The target was a DUF3010 domain-containing protein from Rhizobium, a member of a family named for a domain of unknown function; the chain modelled may be only one domain of it.

Target sequence: MWRALTCGRLTLRVCGVQIKSNEAILVIVEDSAAGAKHIQSPTKKLILEDDKKQSSLKSFLIAAEAFMRENQIECIAIKNRSGSGQMAASGVTFKIEALLQLTVANVAYAAPNMLSKVAASNATTPPDSLHSYQRDAFLSAALILKKAGLL

The site combined strand residues L12, C75, V107 and A108 with the helical residues I144, K147 and A148, and with loop residues R9, L10, T11, E74, N106, G149, L150 and L151. Most of this surface was nonpolar, but it carried an acidic residue, E74, and a basic one, K147.

The binder was a nanobody, numbered sequentially along the chain shown. It met the site with its three variable loops (CDR1, CDR2 and CDR3) and a few framework residues.

Starting binder sequence: QVQLVESGGGLVQAGGSLRLSCAASGRRRSTLNVGWFRQAPGKEREIVGAIQVIFDSIYYADSVRGRVTISRDYAQNTVYLQMNSLKPEDTAVYYCAANGSVKRDPGIDPSEYDYWGQGTQVTVSS

Predicted structure:
């Protein structure tokens, strides 16, 4: 039986997120003495099946809320995307972002141009167990942990 | 577990500037929210400004708005309070304080802070 020790955690549990097309790629990362630690989860992605249907939006939100609660996520770190210009992300990705913003109060954004530098640091090197499609989500969380001074 | 050390206080003429530093050591998970407070003789301790480092959220009290800037050095776990256009009424002991709150908005109530520095005196002469 866990005591109420979760309120006094010595580490910060961050869900790194990369939003692509109609998917949110989710990677759980925690600070540790050895650096950024990947916490495995059976849920790797959440998919917004149809952004024009209320039932799809509700299903996505329910799944995202459950994911964040079950994994004790304290902060979401989203790889930032452009909202305008020639390289603007699709509107569906911003609907996914909005739904994620409703799950936990603490959403931070990782600047994409910083991710390669984070990857080169020993404390934030992606582990071998990480699938390649999870890399930027991992690095987004690791950047936020490093920026907070935890790594 | 956490130690906070203020520096940069001193005597300055009205209209002058000072930069205070708050160097934190120990458990960084406990210093995610850093506040600057001040207390003049015979008065209650009051917020000057605060920062939540996860979100870069900063609060400034109305009494100092436009005259102070909070910044930090990410590598050295140090938070700065730059004070400009100082007035005699800014004379006080300045304290930094910290807690491990993950809330987006920084705390402004002294009771929310778990760790306190010993303070640094700022005296503004007319």
């Amino acid at each position: 039986m866990w005591r109420a020790l979760t309120c006094g955690r010595l580490t910060l549990r961050v869900c790194g997120v990369q939003i692509k097309s109609n998917e949110a790629i989710l990677v759980i990362v925690e600070d540790s003495a050895a650096g950024a630690k990947h916490i495995q989860s059976p849920t790797k992605k959440l998919i917004l099946e149809d952004d024009k249907k209320q039932s799809s939006l509700k299903s996505f939100l329910i799944a995202a809320e459950a994911f964040m609660r079950e994994n004790q996520i304290e902060c979401i770190a989203i790889k930032n995307r452009s909202g305008s210009g020639q390289m603007a992300a699709s509107g569906v990705t911003f609907k996914i972002e909005a739904l994620l913003q409703l799950t936990v109060a603490n959403v931070a954004y990782a600047a994409p141009n910083m991710l390669s530098k984070v990857a080169a640091s020993n404390a934030t090197t992606p582990p071998d167990s990480l699938h390649s499609y999870q890399r930027d989500a991992f690095l987004s969380a690791a950047l936020i942990l490093k920026k907070a001074g935890l790594l | 577990q956490v130690q906070l050390v203020e520096s940069g206080g001193g005597l300055v003429q009205a209209g002058g500037s000072l930069r205070l530093s708050c160097a934190a050591s120990g458990r960084r998970r406990s210093t995610l929210n850093v506040g600057w407070f001040r207390q003049a003789p015979g008065k209650e301790r009051e917020i000057v400004g605060a920062i939540q480092v996860i979100f870069d959220s900063i609060y400034y009290a109305d009494s100092v708005r436009g005259r102070v800037t909070i910044s930090r050095d990410y590598a050295q776990n140090t938070v700065y309070l730059q004070m400009n256009s100082l007035k005699p009424e800014d004379t006080a002991v300045y304290y930094c304080a910290a807690n491990g709150s993950v809330k987006r908005d920084p705390g402004i109530d002294p009771s929310e802070y778990d760790y306190w520095g010993q303070g640094t005196q700022v005296t503004v002469s007319s």

All structures and binding outcomes described here were computed, not measured, and experiments might disagree with them. Each mutant was compared with the parent sequence, meaning the best design up to that point.

### R28Y with R29Y

Both swaps fell in CDR1 of the binder. The R28 side chain hydrogen-bonded to the backbone of target G149 and lay against that residue. R29 contacted L10 and T11, hydrogen-bonded to the T11 backbone and formed a salt bridge with E74. With both tyrosines in place, predicted binding was far weaker than for the parent sequence, which was kept. Neither tyrosine was placed reliably. Tyrosine is uncharged, so the salt bridge to E74 could not have survived, a likely contributor, though the pair could not be separated.

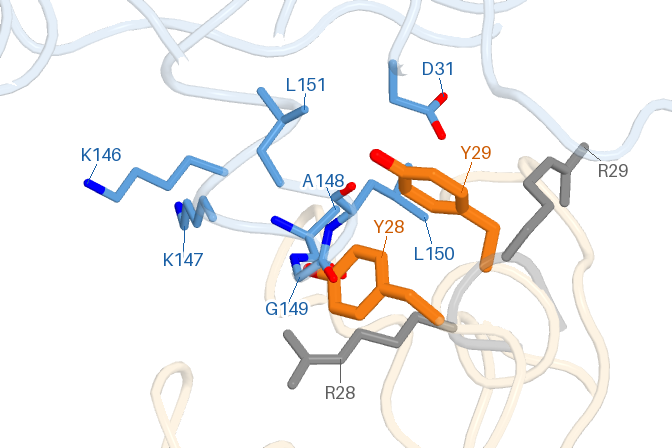
R29Y and R28Y laid onto the parent pose near target residues K147, A148, G149 and L150, with old side chains gray, new ones orange and the target blue. These views use one predicted model apiece and draw its polar contacts as dashes; the text counts only contacts that most of the models share.

### I54W

I54, in CDR2, rested against target L12. Upon the swap to tryptophan, the complex was predicted to form much less readily, and the parent sequence stayed. The model gave no dependable position for W54. Tryptophan is much larger than isoleucine, and its bulk may not have been accommodated here.

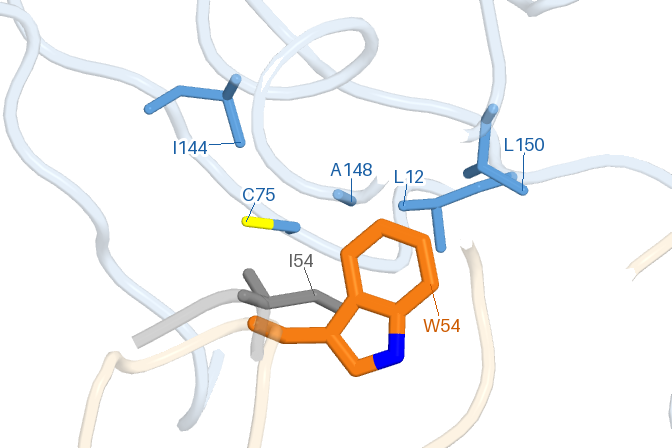
I54W laid onto the parent pose, with target residues L12, C75, I144, A148 and L150.

### R27F

R27 of CDR1 lay against target L10. Its swap to phenylalanine was likely a wash by the model's estimate, and the parent sequence was retained. F27 kept the contact with L10. That contact probably did not depend on the arginine's charge, since a nonpolar aromatic ring could also supply it.

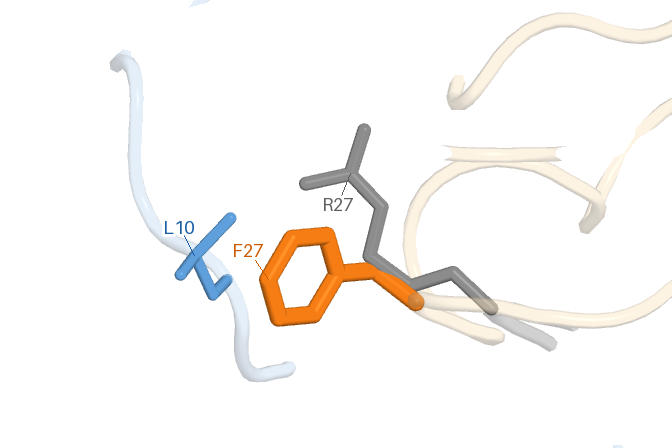
R27F beside target residue L10.

### R29Y with V53N

This mutant again replaced R29, with its salt bridge to E74 and its contacts with L10 and T11, and also changed V53 of CDR2, which touched target A148. The combination was a large loss for predicted binding, so it was not carried forward. Neither new side chain had a trustworthy position. Loss of the positive charge opposite E74 may have contributed, but the share due to V53N remained unknown.

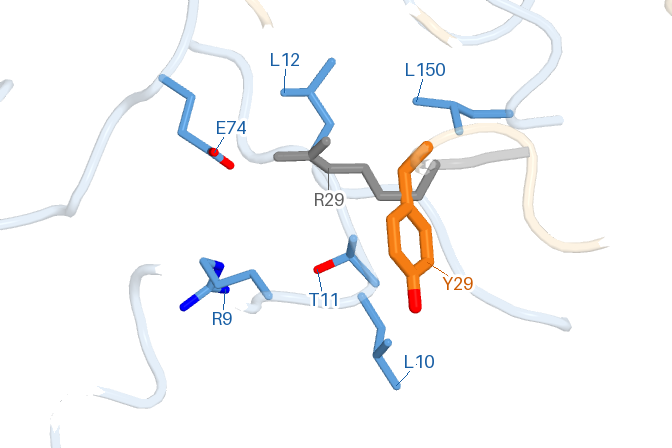
R29Y laid onto the parent pose, with target residues L10, T11, E74 and L150.

### R28Y with K103W

R28 supplied the side-chain hydrogen bond to the G149 backbone, whereas K103 of CDR3 only skirted target N106. With Y28 and W103 in place, binding was predicted to be far weaker than for the parent sequence, which remained the reference. Neither aromatic side chain was confidently located. Two large rings replaced two flexible, charged chains, and crowding is one possible reason; the mutant did not show which swap mattered.

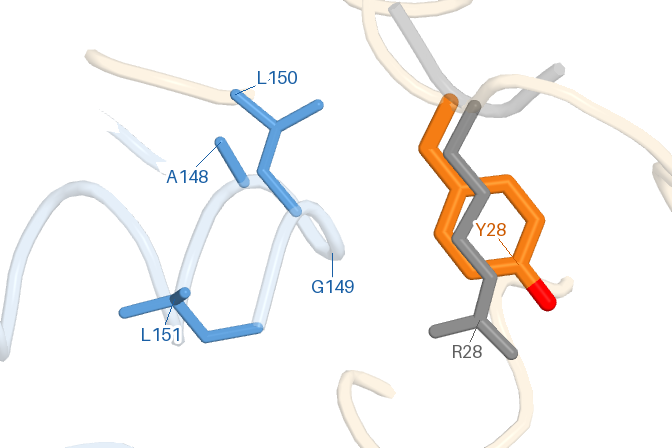
R28Y near target residues A148, G149, L150 and L151.

### I54M with F55Y

Both swaps lay in CDR2. I54 touched target L12, while F55 spanned C75, N106, V107 and A108. Upon the double swap, the complex was predicted to form about as readily as before, and the parent sequence was kept. M54 touched L12 and C75, and Y55 retained N106 and A108, although the backbone hydrogen bond from binder R104 to N106 disappeared. Methionine is nonpolar and tyrosine is still aromatic, which may explain why the pair was tolerated.

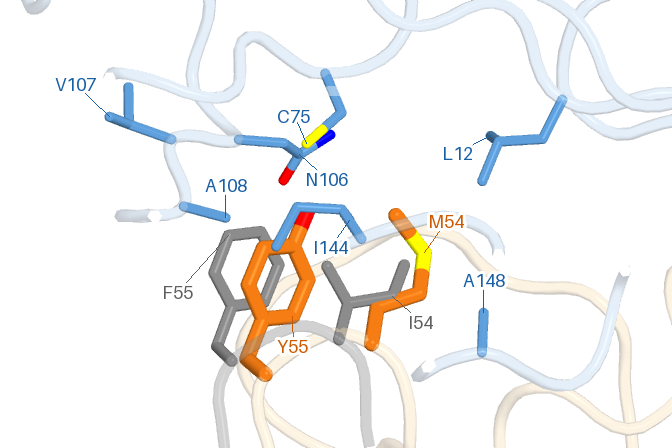
F55Y and I54M among target residues L12, C75, N106, V107 and A108.

### R29V with F55L

Here R29, the partner of E74, was changed together with F55, the ring lying across C75, N106, V107 and A108. The pair was likely a severe setback, according to the predictions, and was dropped. Neither V29 nor L55 was resolved with confidence. Valine could not replace the salt bridge and leucine lacks an aromatic ring; either loss might have counted, and the mutant could not apportion them.

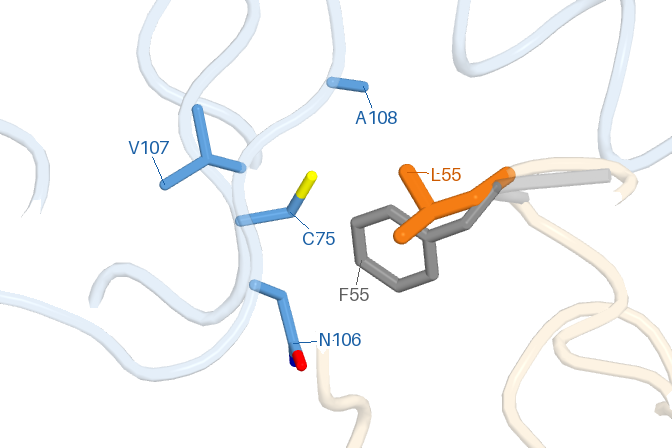
F55L near target residues C75, N106, V107 and A108.

### R29T

This swap tested R29 alone, removing the side chain that bridged to E74, hydrogen-bonded to the T11 backbone and touched L10. It was a large loss for predicted binding, and the parent sequence stood. T29 had no well-defined place in the model. Threonine is shorter and uncharged, so it could not restore the salt bridge, the most likely reason for the drop.

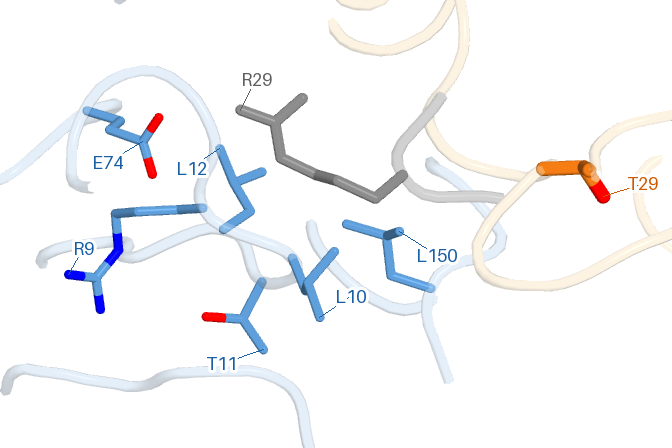
R29T laid onto the parent pose, with target residues L10, T11, E74 and L150.

### R27W

R27, in contact with target L10, was swapped for tryptophan. With W27 in place, predicted binding was about the same as for the parent sequence, which was not replaced. W27 still touched L10, while neighbouring R28 no longer lay against G149. As with phenylalanine, an aromatic side chain apparently served well enough against L10.

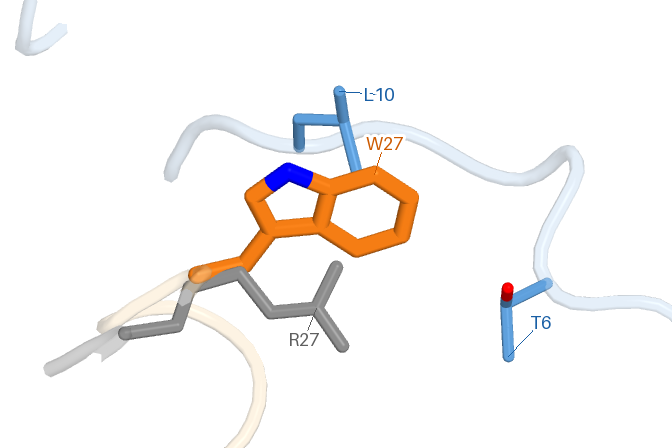
R27W with target residues T6 and L10.

### L32H with V53I

L32 of CDR1 touched target L150, and V53 of CDR2 touched A148. Upon their joint replacement, the complex was predicted to form much less readily, so the parent sequence was retained. Neither H32 nor I53 was positioned with any certainty. Histidine is more polar than leucine and may have suited the nonpolar L150 poorly, but an effect of V53I could not be excluded.

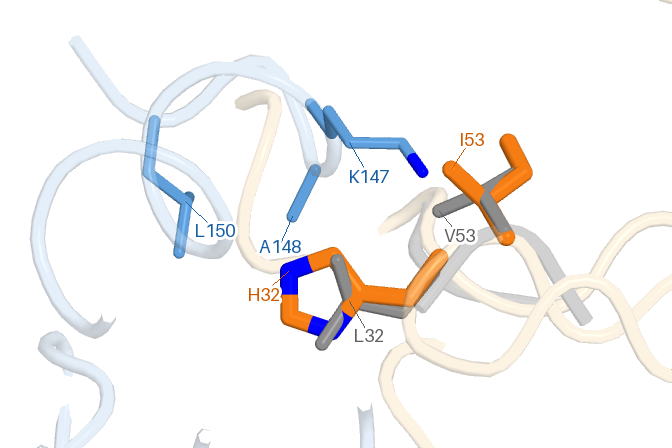
L32H and V53I near target residues K147, A148 and L150.

### R29Q

R29 was next swapped for glutamine, a polar but neutral residue, in place of the arginine that paired with E74 and contacted L10 and T11. The swap was likely a major setback in the model's terms, and it was discarded. Q29 could not be placed securely. Glutamine can form hydrogen bonds but carries no charge, which suggests that polarity alone was not enough opposite E74.

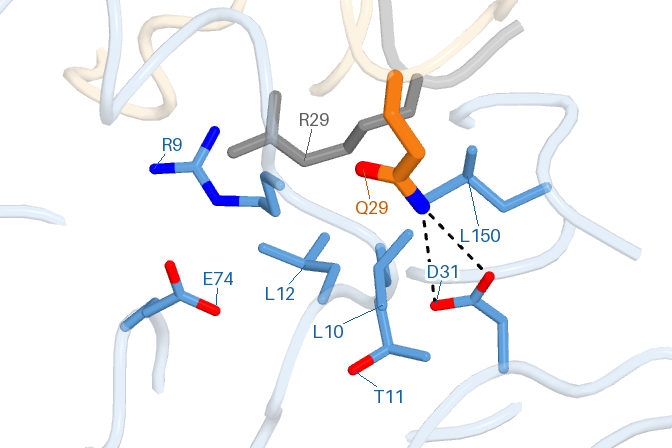
R29Q with target residues L10, T11, D31, E74 and L150.

### R29N

Asparagine, shorter than glutamine and equally neutral, then took the place of R29 and its contacts with L10, T11 and E74. This was again a large loss for predicted binding, leaving the parent sequence unchanged. No reliable placement emerged for N29. The absent positive charge remained the simplest explanation.

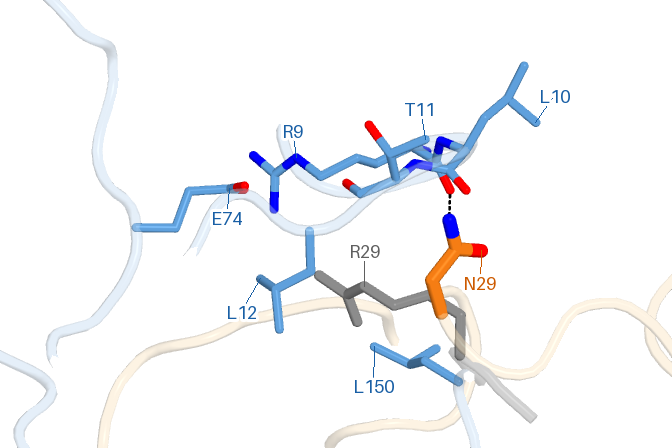
R29N with target residues L10, T11, L12, E74 and L150.

### R28S with V102L

R28 had its side-chain hydrogen bond to the G149 backbone, and V102 of CDR3 a backbone hydrogen bond to target N106. With S28 and L102 in place, binding was predicted to be stronger than for the parent sequence, and this double mutant became the new parent. L102 now contacted L12, while S28 made only slight contact around G149. Elsewhere, I54 gained I144 and A148, and R27 moved from L10 to L151; L32 lost L150 and R104 its backbone bond to N106. The larger nonpolar side chain at 102 may have helped through L12, but the two swaps were never separated.

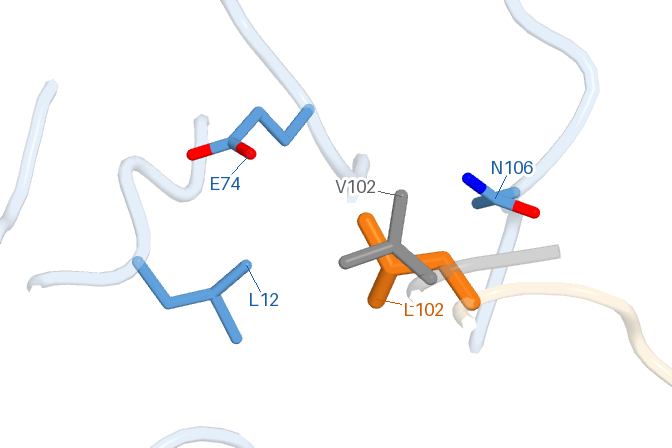
V102L near target residues L12, E74 and N106.

### I54L

In the new parent, I54 touched target I144 and A148. Upon its swap to leucine, the complex was predicted to form much less readily, and the parent sequence was kept. L54 touched L12 instead, and R27 gained G149. Leucine matches isoleucine in size and polarity, so the difference probably lay in side-chain shape, although the contacts alone did not account for so large a drop.

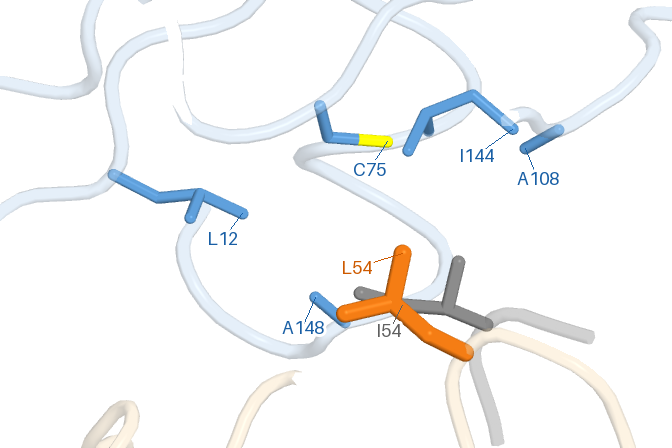
I54L among target residues L12, C75, A108, I144 and A148.

### R29Y with V53E

R29 now touched L10 and L150 while keeping its hydrogen bond to the T11 backbone and its salt bridge with E74. V53 sat loosely near K147 and A148. Replacing both was likely a severe setback, as predicted, and the parent sequence remained. Neither Y29 nor E53 had a dependable position. The missing charge at position 29 was again a plausible cause, with the effect of V53E left open.

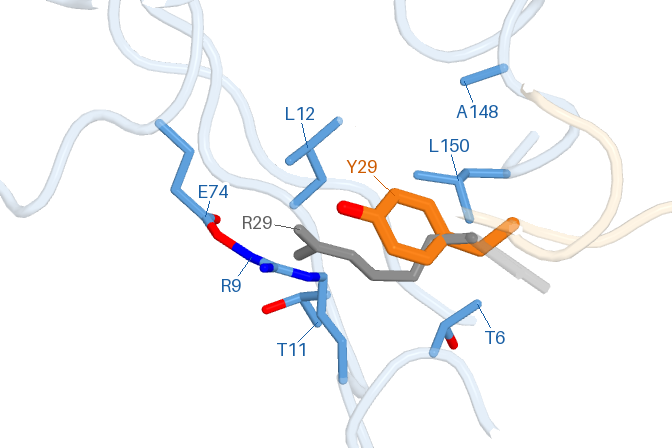
R29Y near target residues T11, L12, E74, A148 and L150.

### L32E

L32, which in this parent touched target A148, was swapped for glutamate. This was a large loss for predicted binding, and the swap was not retained. E32 was not confidently placed. A negatively charged side chain probably fitted poorly where leucine had met the small, nonpolar A148.

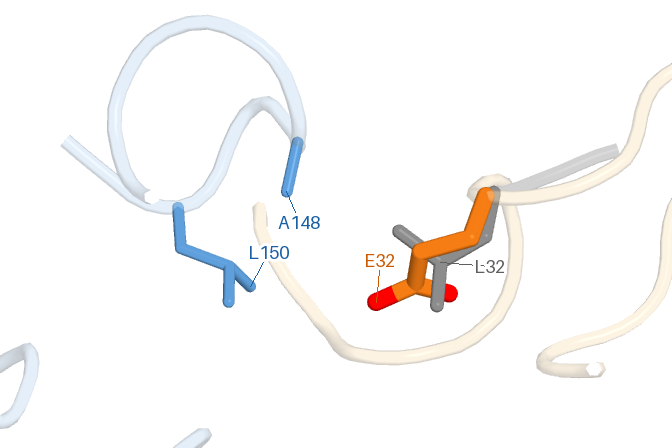
L32E with target residues A148 and L150.

### R104Q

The R104 side chain, in CDR3, hydrogen-bonded to the backbone of target V107. With Q104 in place, predicted binding was far stronger than for the parent sequence, and the mutant became the new parent. Q104 made only slight contact with N106 and V107, while I54 gained K147. The direct contacts did not explain the size of this gain; a shorter, neutral side chain may simply have been easier to accommodate.

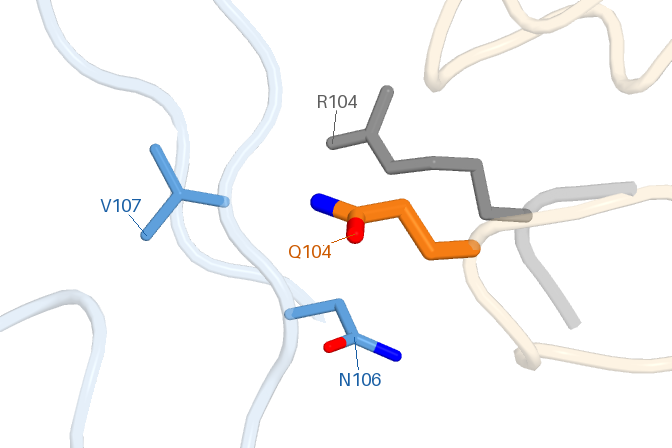
R104Q beside target residues N106 and V107.

### R29T in the new parent

The threonine swap was repeated in the new background, where R29 still touched L10 and L150, bonded to the T11 backbone and bridged to E74. Upon this change, the complex was predicted to form much less readily, and the parent sequence was kept. T29 only grazed T11, L12 and L150; R27 lost L151, and L102 lost E74. The same inference held as before: threonine could not supply the charge that E74 had been paired with.

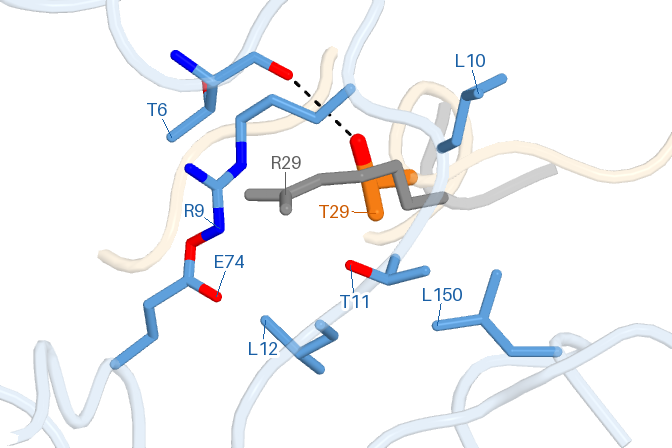
R29T near target residues L10, T11, L12, E74 and L150.

### The final sequence

The best design overall was the parent carrying R28S, V102L and R104Q, predicted to bind far better than the starting binder.

Final binder sequence: QVQLVESGGGLVQAGGSLRLSCAASGRSRSTLNVGWFRQAPGKEREIVGAIQVIFDSIYYADSVRGRVTISRDYAQNTVYLQMNSLKPEDTAVYYCAANGSLKQDPGIDPSEYDYWGQGTQVTVSS

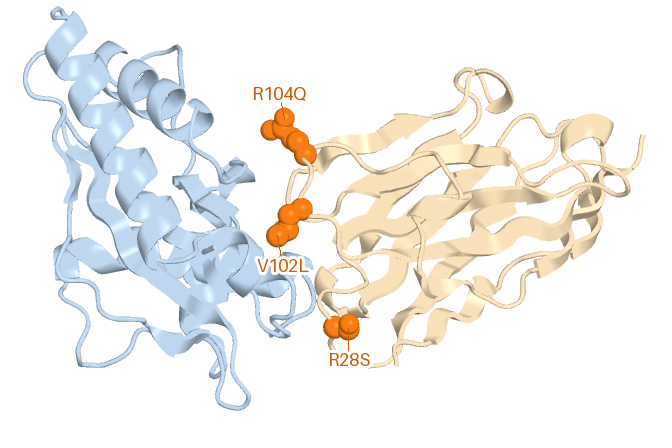
The whole final complex, with the target pale blue, the binder pale orange and the side chains that differ from the start as orange spheres.

### What this target wants from a binder

The predictions favored, above all, an arginine at position 29, facing E74. Every replacement tested there was followed by a large predicted loss, and threonine, glutamine and asparagine showed it without any accompanying swap. A neutral side chain at this position is best avoided.

Position 54 called for a nonpolar side chain of the right shape. Isoleucine served best, reaching I144, K147 and A148 in the final model; tryptophan and leucine fared far worse, whereas methionine was tolerated alongside F55Y. At position 55 an aromatic ring covered C75, N106, V107 and A108. Tyrosine appeared acceptable there, but the case against leucine was clouded by R29V.

Position 32 favored leucine against A148, and glutamate should be avoided; the evidence against histidine was confounded by V53I. Position 27 was permissive, accepting arginine, phenylalanine or tryptophan. Position 53 was never tested alone, so its valine is merely the cautious choice.

In CDR3, glutamine was strongly favored over arginine at position 104. Leucine at 102, touching L12 and E74, came with serine at 28, and their benefit can be credited only to the pair. Finally, D56 kept a salt bridge with K147 in the final model. It was never varied, but an acidic side chain suits that basic residue and is worth preserving.